Fitting a minibinder to an acyl-CoA thioesterase-like domain

A phenylalanine on one of the target's helices offers its ring to the binder, midway between an open strand edge and a proline-rich loop. The target is the acyl-CoA thioesterase-like C-terminal domain-containing protein of Brevundimonas sp., possibly just one domain of it. Every structure here, and every gain, loss or tie, is computed rather than measured.

Target sequence: MFGRNETDRMGVWMRTADGKPLDEARLAFLLDATFPVYWTMLPAPPAVSATADLRYDFFGPVPEDAAPDGWTYFEFVSRDSHGGWTVEDATAWAQDGRPLAVGRQLRKVLAARAPKS

Starting binder, 94 residues: GIRRFRLPSGVIIELRGDEIHIIFDLAAIEEYRRRHPEERGRRLTEEELRRIYRAARRRYGSPNARNAILQAIWLDQRAYALLAILEYFERLLQ

Co-folded model of the target and the binder:
């Protein structure tokens, strides 16, 4: 059973294993790669959600030395949940602490439900 | 120590103390999607979630076990969609 979680954010290290260096396409992929942080605040099994909007802002070209071994750090923060909508902000950081990009995602949250399928 | 879990989708989750590290084996994810189109979007049942959560919690005893389970649920449902996002941005940006 999922318990309630008091945190509104999650930090995670992520990388791809395709042999290509970190770039804007991989950042876009990784910024949408984790579970929605609002799931940590649910008292019951995860609800279905759908993305209504996703915006990326890149802080310029990704430096060649941003992720020498491929690992990039991400922080995802739930900003609000109201009326079945939730906003999540994400930040990607180079290994030396330079910010690389941010994302903002608006989701429509469908009610959690018992398994019916 | 480091506990590593490879999901059927080709995503690897590593629990390193209180940290979660995620590796996306893009070739494996694409191969799985190609071979198993019927599994696109499959949800874990509540029973599967409870089993995974109990096993991980017993093993790790920390909030990280819960996060690993939530990540497993998410990735089982979205792995192929994440490849489409990557492909789209590669076309736009390169």
């Amino acid at each position: 059973m999922f318990g309630r979680n008091e945190t509104d954010r999650m930090g995670v290290w992520m990388r791809t294993a395709d042999g290509k260096p970190l770039d804007e396409a991989r950042l876009a992929f990784l910024l949408d790669a984790t579970f929605p942080v609002y799931w940590t605040m649910l008292p019951a099994p995860p609800a279905v959600s759908a993305t209504a909007d996703l915006r990326y802002d890149f802080f310029g070209p990704v430096p060649e030395d941003a992720a020498p071994d491929g690992w990039t750090y991400f922080e995802f923060v739930s900003r609000d949940s109201h009326g079945g909508w939730t906003v999540e902000d994400a930040t990607a950081w180079a290994q030396d602490g330079r910010p690389l990009a941010v994302g903002r995602q608006l989701r429509k949250v469908l009610a959690a439900r018992a398994p019916k399928s | 120590g480091i506990r590593r879990f490879r999901l059927p989708s080709g995503v690897i989750i590593e629990l390193r103390g209180d940290e979660i590290h995620i590796i996306f084996d893009l070739a494996a994810i694409e191969e799985y999607r190609r071979r198993h189109p019927e599994e696109r979007g499959r949800r874990l049942t509540e029973e599967e979630l409870r089993r995974i959560y109990r096993a991980a919690r017993r093993r790790y005893g920390s909030p990280n076990a819960r996060n690993a389970i939530l990540q497993a649920i998410w990735l089982d449902q979205r792995a192929y969609a994440l490849l489409a996002i990557l492909e789209y941005f590669e076309r736009l940006l390169q």

The binder pairs its third strand with the target's Trp13 to Ala17 and lays its third helix across the target's Phe29 and Phe35. Each trial mutates the running best, initially this starting binder, and mutations carry forward only when they improve on it.

Problem 1. Would you expect p.Arg66Met to help this binder engage the target?

Solution. No, predicted engagement seems unaffected. On the third helix, Arg66 rests against target Thr40 and hydrogen-bonds to its backbone. Methionine makes no lasting contact, so that bond appears dispensable.

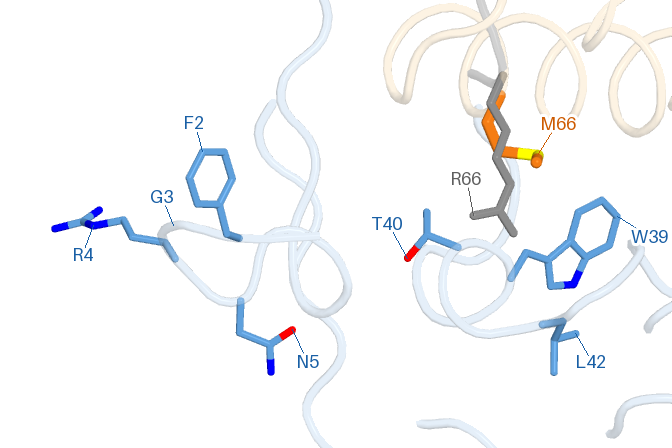
The mutation p.Arg66Met near target Trp39, Thr40 and Leu42, with the old side chain gray, the new one orange and target residues blue. Here and below, any dashes link polar atoms that lie close in one sampled model; the text counts only contacts that most of the models share.

Problem 2. If built, would a variant with p.Phe24Leu, p.Arg66Phe and p.Glu90Asp beat the running best at binding?

Solution. Probably not; it is predicted to fall far short. Beforehand, Phe24 on the strand nestles among target Met14, Thr16, Phe29, Leu30 and Ala33, Arg66 meets target Thr40, and Glu90 forms a salt bridge with target Arg26. The variant cannot be placed reliably, and no single mutation can be blamed.

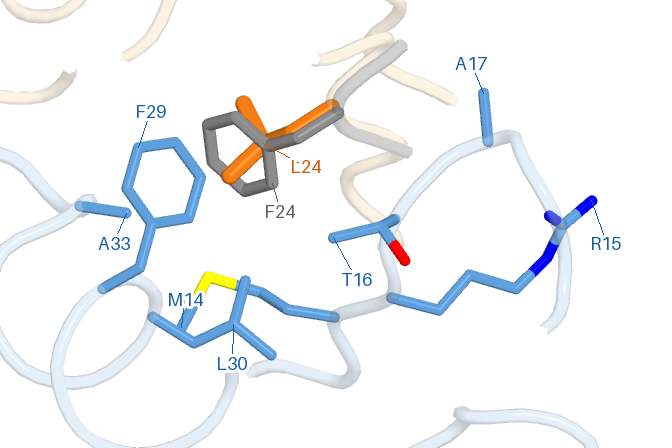
The mutation p.Phe24Leu amid target Met14, Thr16, Phe29, Leu30 and Ala33.

Problem 3. Are p.Arg66Pro, p.Leu82Met and p.Ile85Lys together likely to hurt the interaction?

Solution. No, the modelled interaction stays about the same. Along the third helix, proline gives up the bond to target Thr40, while Met82 keeps target Phe29 and Ala33 but loses Asp32. Lys85 trades packing against target Ala28 and Asp32 for a salt bridge to that aspartate. Gains and losses may cancel.

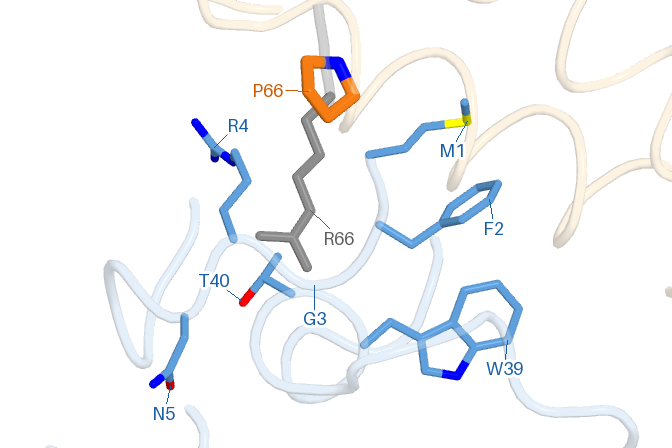
The mutation p.Arg66Pro near target Met1, Trp39 and Thr40.

Problem 4. Does p.Leu49Arg weaken or strengthen the binder's grip?

Solution. It strengthens the predicted grip and joins the running best. On the second helix, leucine grazes target Pro45, whereas arginine grazes target Val48. Such faint contacts do not explain the gain, though arginine suits a position near water better.

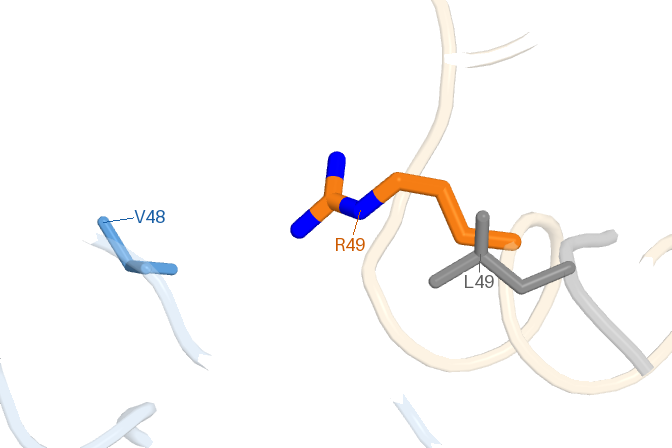
The mutation p.Leu49Arg near target Val48, with the old binder laid onto the new pose.

Problem 5. How does binding shift, if at all, with p.Phe24Leu, p.Gln71Glu and p.Leu83Ala?

Solution. Predicted binding shifts sharply downward. In the running best, Phe24 fills its hydrophobic pocket, Gln71 lies against target Thr34 and Phe35, and Leu83 brushes target Phe29. No dependable arrangement emerges afterward. Sharing p.Phe24Leu with trial 2 makes that mutation a suspect, without isolating it.

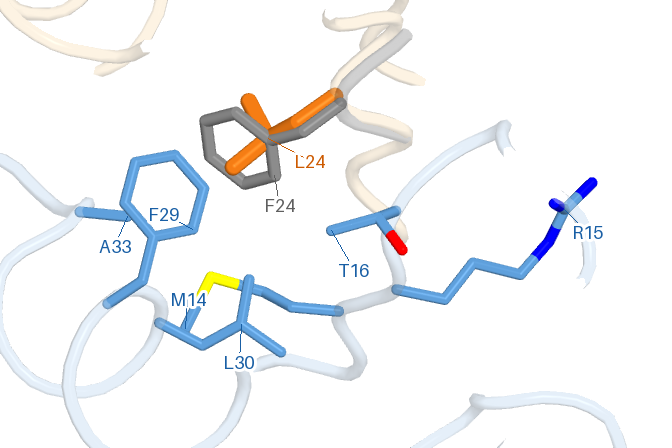
The mutation p.Phe24Leu beside target Met14, Phe29 and Leu30.

Problem 6. Would you expect p.Tyr53Trp, p.Asn67Gln and p.Asp76Ser to help engagement?

Solution. Yes, they are predicted to help, and all carry forward. Gln67, longer than asparagine, keeps target Phe35 and also reaches Met10. Position 53 loses a faint touch on target Pro43, and position 76 stays out of contact. Binder Arg66 gains a hydrogen bond to the backbone of target Leu42. The credit belongs to the set.

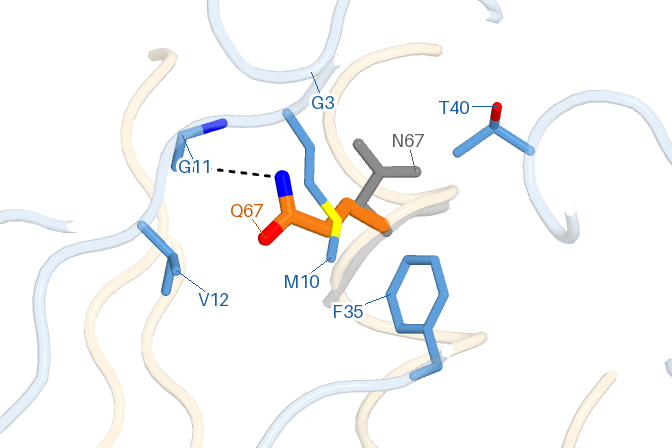
The mutation p.Asn67Gln near target Met10 and Phe35.

Problem 7. If built, would the p.Leu26His variant outdo the running best?

Solution. Probably not; its computed binding is far poorer. Leu26, on the first helix, sits against target Thr16, Asp18 and Phe29. Histidine holds none of these, suggesting that a polar ring is a poor substitute for leucine's greasy branches.

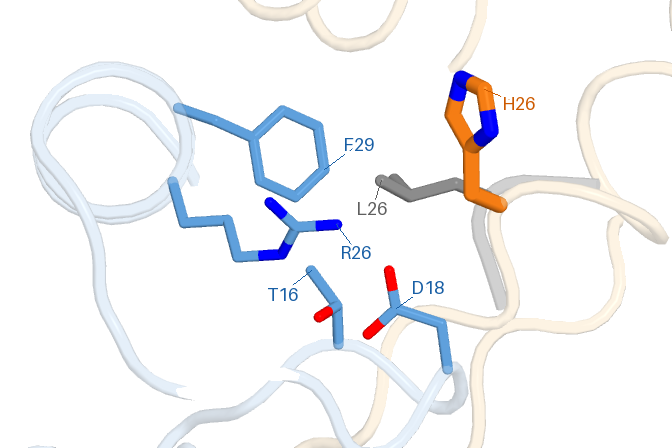
The mutation p.Leu26His beside target Thr16, Asp18 and Phe29.

Problem 8. Is p.Leu26Asp likely to hurt the interaction?

Solution. Yes, it is expected to hurt badly. Leucine's contacts give way to a complex too uncertain to read. Aspartate would put a negative charge beside target Asp18 and offer little to target Phe29, a plausible double penalty.

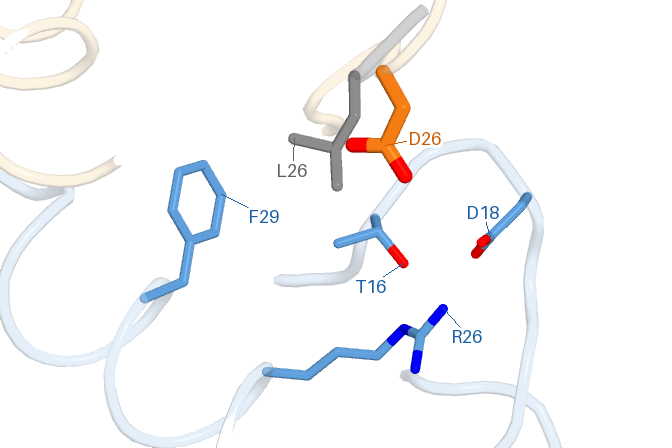
The mutation p.Leu26Asp beside target Asp18, Arg26 and Phe29.

Problem 9. Does p.Tyr60Phe loosen or tighten the grip?

Solution. It tightens the predicted grip greatly and enters the running best. Neither ring on the second helix makes steady contact with the target, so the contacts offer no explanation. Dropping the hydroxyl may suit the binder's own packing.

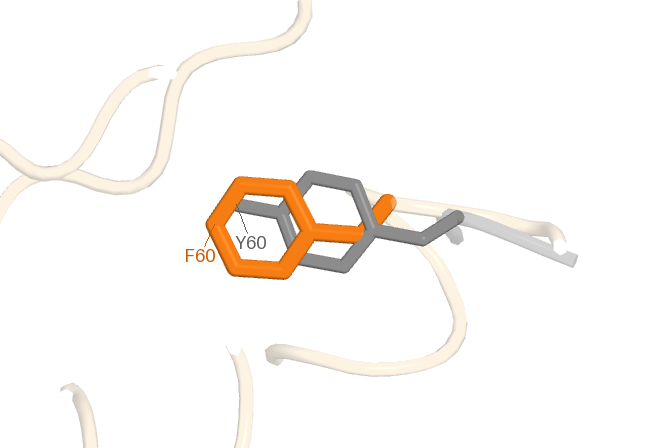
The mutation p.Tyr60Phe, with no target residue close enough to draw.

Problem 10. Which way, if any, does binding move with p.Ile22Val and p.Glu90Ile?

Solution. Predicted binding hardly moves. Valine keeps the strand's backbone hydrogen bonds to target Trp13 and Arg15 but loses isoleucine's packing against Val12 and Met14. Ile90 gives up the salt bridge to target Arg26. Neither lost interaction appears essential.

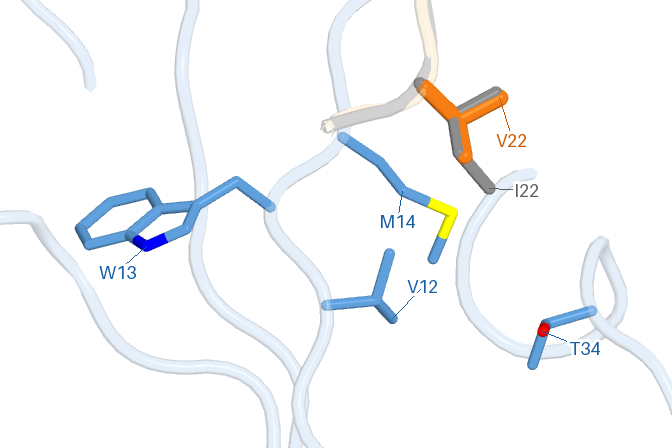
The mutation p.Ile22Val near target Val12, Trp13 and Met14.

Problem 11. Would you expect p.Leu26Met with p.Arg49Leu to help engagement?

Solution. No, the pair is predicted to hinder it. Methionine preserves leucine's contacts with target Thr16, Asp18 and Phe29. Arg49, by now resting on target Ala47, becomes a leucine that only skims target Pro46. Undoing trial 4 is a plausible cause, though methionine may contribute.

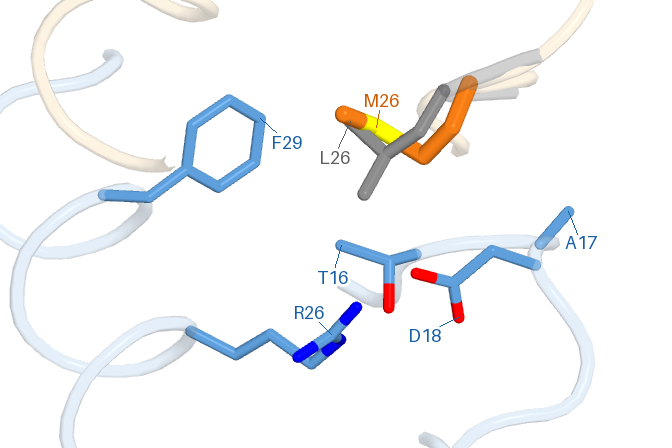
The mutation p.Leu26Met beside target Thr16, Asp18 and Phe29.

Problem 12. If built, would the p.Arg40Val variant beat the running best?

Solution. Probably not; they are predicted to be even. This binder loop position makes no sustained target contact with either side chain, which may be why its charge matters little.

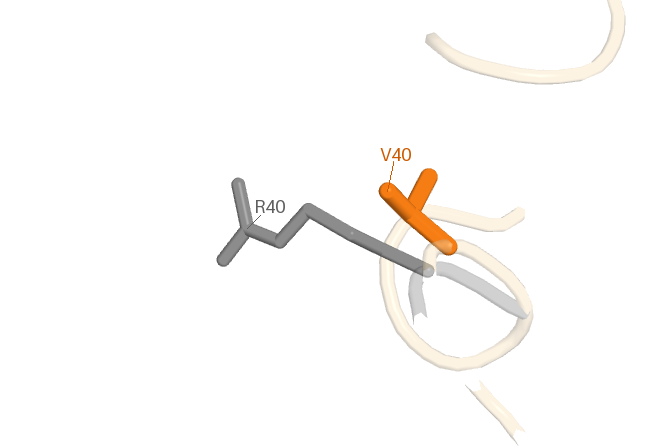
The mutation p.Arg40Val, with no target residue within drawing range.

Problem 13. Is p.Leu83His likely to harm the interaction?

Solution. No, the computed interaction is about the same. Both side chains merely brush target Phe29 from the third helix. Histidine seems tolerable at this fringe, unlike at closely packed position 26.

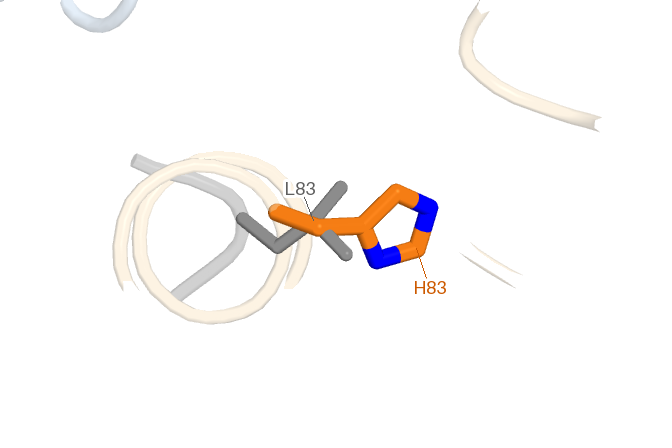
The mutation p.Leu83His, with no target residue near enough to show.

Problem 14. Does p.Arg50Ile weaken or strengthen the grip?

Solution. Neither; the predicted grip is essentially unchanged. Arginine and isoleucine alike lack a stable target contact from this spot on the second helix, so there seems little to lose.

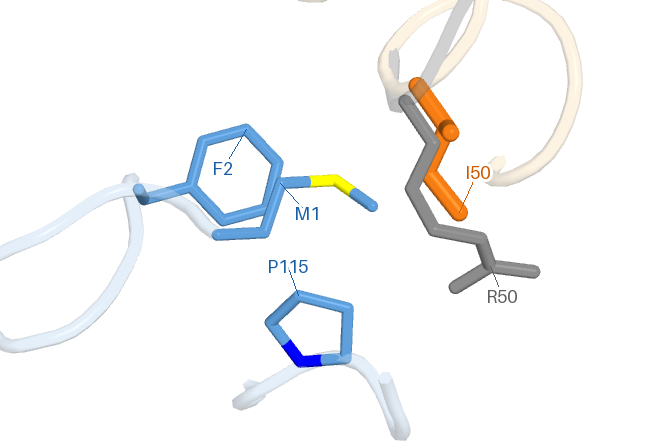
The mutation p.Arg50Ile with target Met1, Phe2 and Pro115.

Problem 15. How does binding shift, if at all, with p.Asp25Ala, p.Leu26Met and p.Ile85Gly?

Solution. Modelled binding falls steeply. Loop position 25 still grazes target Ala17, while Met26 keeps target Thr16 and Phe29 but misses Asp18. Glycine removes Ile85's packing against target Ala28 and Asp32, and binder Phe89 loses target Tyr56. Glycine may loosen the third helix, but its effect is not separated from the others.

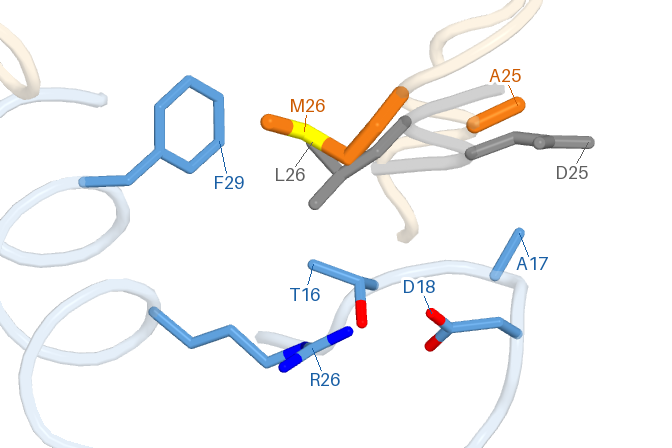
The mutations p.Leu26Met and p.Asp25Ala near target Thr16, Ala17, Asp18 and Phe29.

Problem 16. Would you expect p.Leu70Phe with p.Ala79Tyr to help engagement?

Solution. Yes, predicted engagement improves, and both join the running best. On the third helix, Phe70 keeps leucine's contacts with target Phe35, Trp39 and Pro45 while losing Thr40. Position 79 has no steady target contact before or after. An aromatic ring plausibly suits those neighboring rings, but either mutation could be responsible.

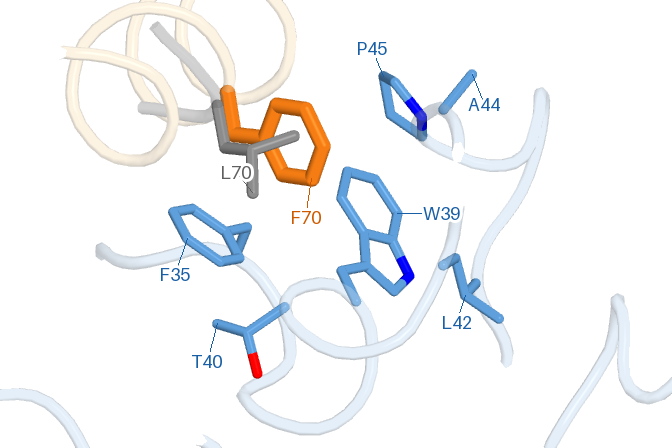
The mutation p.Leu70Phe among target Phe35, Trp39 and Pro45.

Problem 17. If built, would a variant with p.Glu19Arg and p.Arg43Ser bind better than the running best?

Solution. Probably not; the prediction is a tie. Strand position 19 skims target Trp13 with either charge. In a loop, Arg43 leans on target Val48, whereas serine only grazes it and Ala47. Both positions appear peripheral.

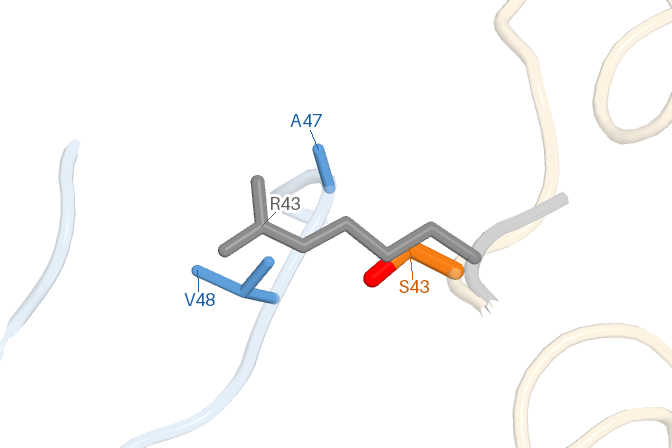
The mutation p.Arg43Ser near target Ala47 and Val48.

Problem 18. Is p.Leu82Phe likely to hurt the interaction?

Solution. Yes, it is predicted to hurt. From the third helix, leucine fits against target Phe29, Asp32 and Ala33, but phenylalanine retains only Phe29. The rigid ring probably fits this space less well than leucine or the flexible methionine of trial 3.

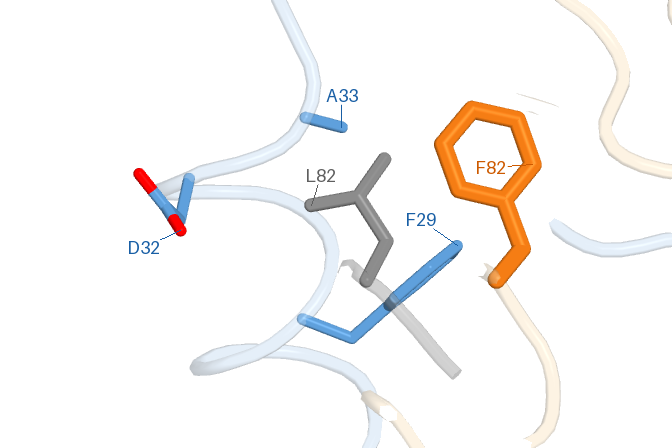
The mutation p.Leu82Phe beside target Phe29, Asp32 and Ala33.

Problem 19. Does p.Phe24Leu by itself weaken or strengthen the grip?

Solution. It weakens the predicted grip severely. Leucine keeps the backbone hydrogen bonds to target Arg15 and Ala17 and still meets Phe29, but loses Met14, Thr16, Leu30 and Ala33, and the binder shifts position. The pocket apparently needs the larger ring, which could also account for trials 2 and 5.

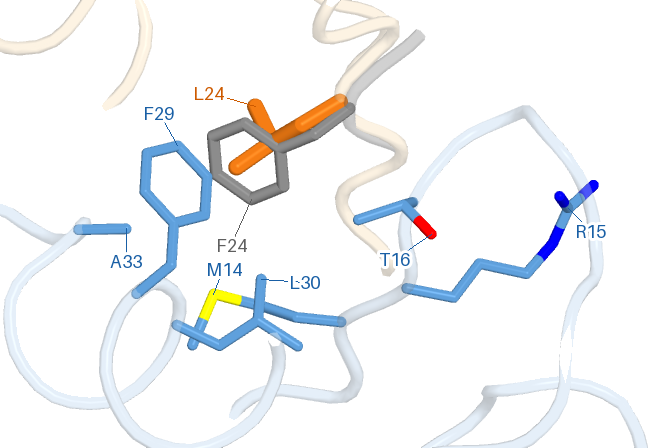
The mutation p.Phe24Leu with target Met14, Thr16, Phe29, Leu30 and Ala33.

The overall best is the design from trial 16, carrying p.Leu49Arg, p.Tyr53Trp, p.Tyr60Phe, p.Asn67Gln, p.Leu70Phe, p.Asp76Ser and p.Ala79Tyr. Its interface is modelled with confidence, and it is predicted to bind far better than the starting binder.

Final sequence: GIRRFRLPSGVIIELRGDEIHIIFDLAAIEEYRRRHPEERGRRLTEEERRRIWRAARRRFGSPNARQAIFQAIWLSQRYYALLAILEYFERLLQ

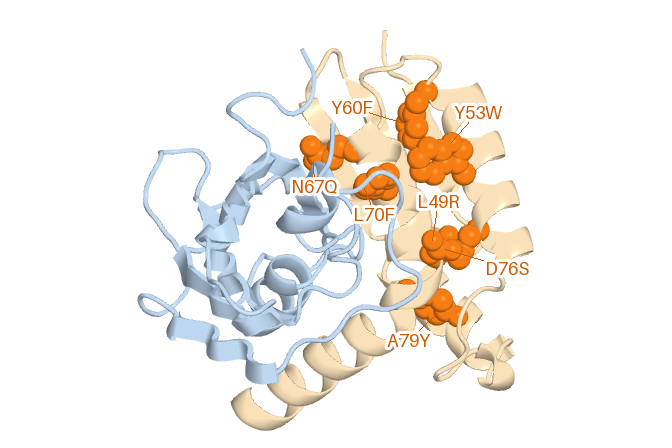
The whole final complex, with the target pale blue, the binder pale orange and side chains that differ from the start as orange spheres.

For this target, the predictions favor a binder strand paired with target Trp13 to Ala17, with phenylalanine at binder position 24 filling the adjacent pocket. They favor leucines at binder positions 26 and 82 against target Phe29. Binder Trp74 and Arg78, never mutated here, add packing around target Phe35 and a salt bridge to target Asp32.

The predictions also favor arginine at binder position 49, which in the final model hydrogen-bonds to the backbone of target Pro45 and Pro46, and phenylalanine at position 60, away from the interface. Binder Gln67 and Phe70 sit against target Phe35, though each is supported only alongside other mutations. Binder positions 40, 50, 66 and 83 look tolerant. The changes to avoid in the binder, as modelled, are shrinking Phe24, putting histidine or aspartate at 26, placing phenylalanine at 82 and, less certainly, using glycine at 85.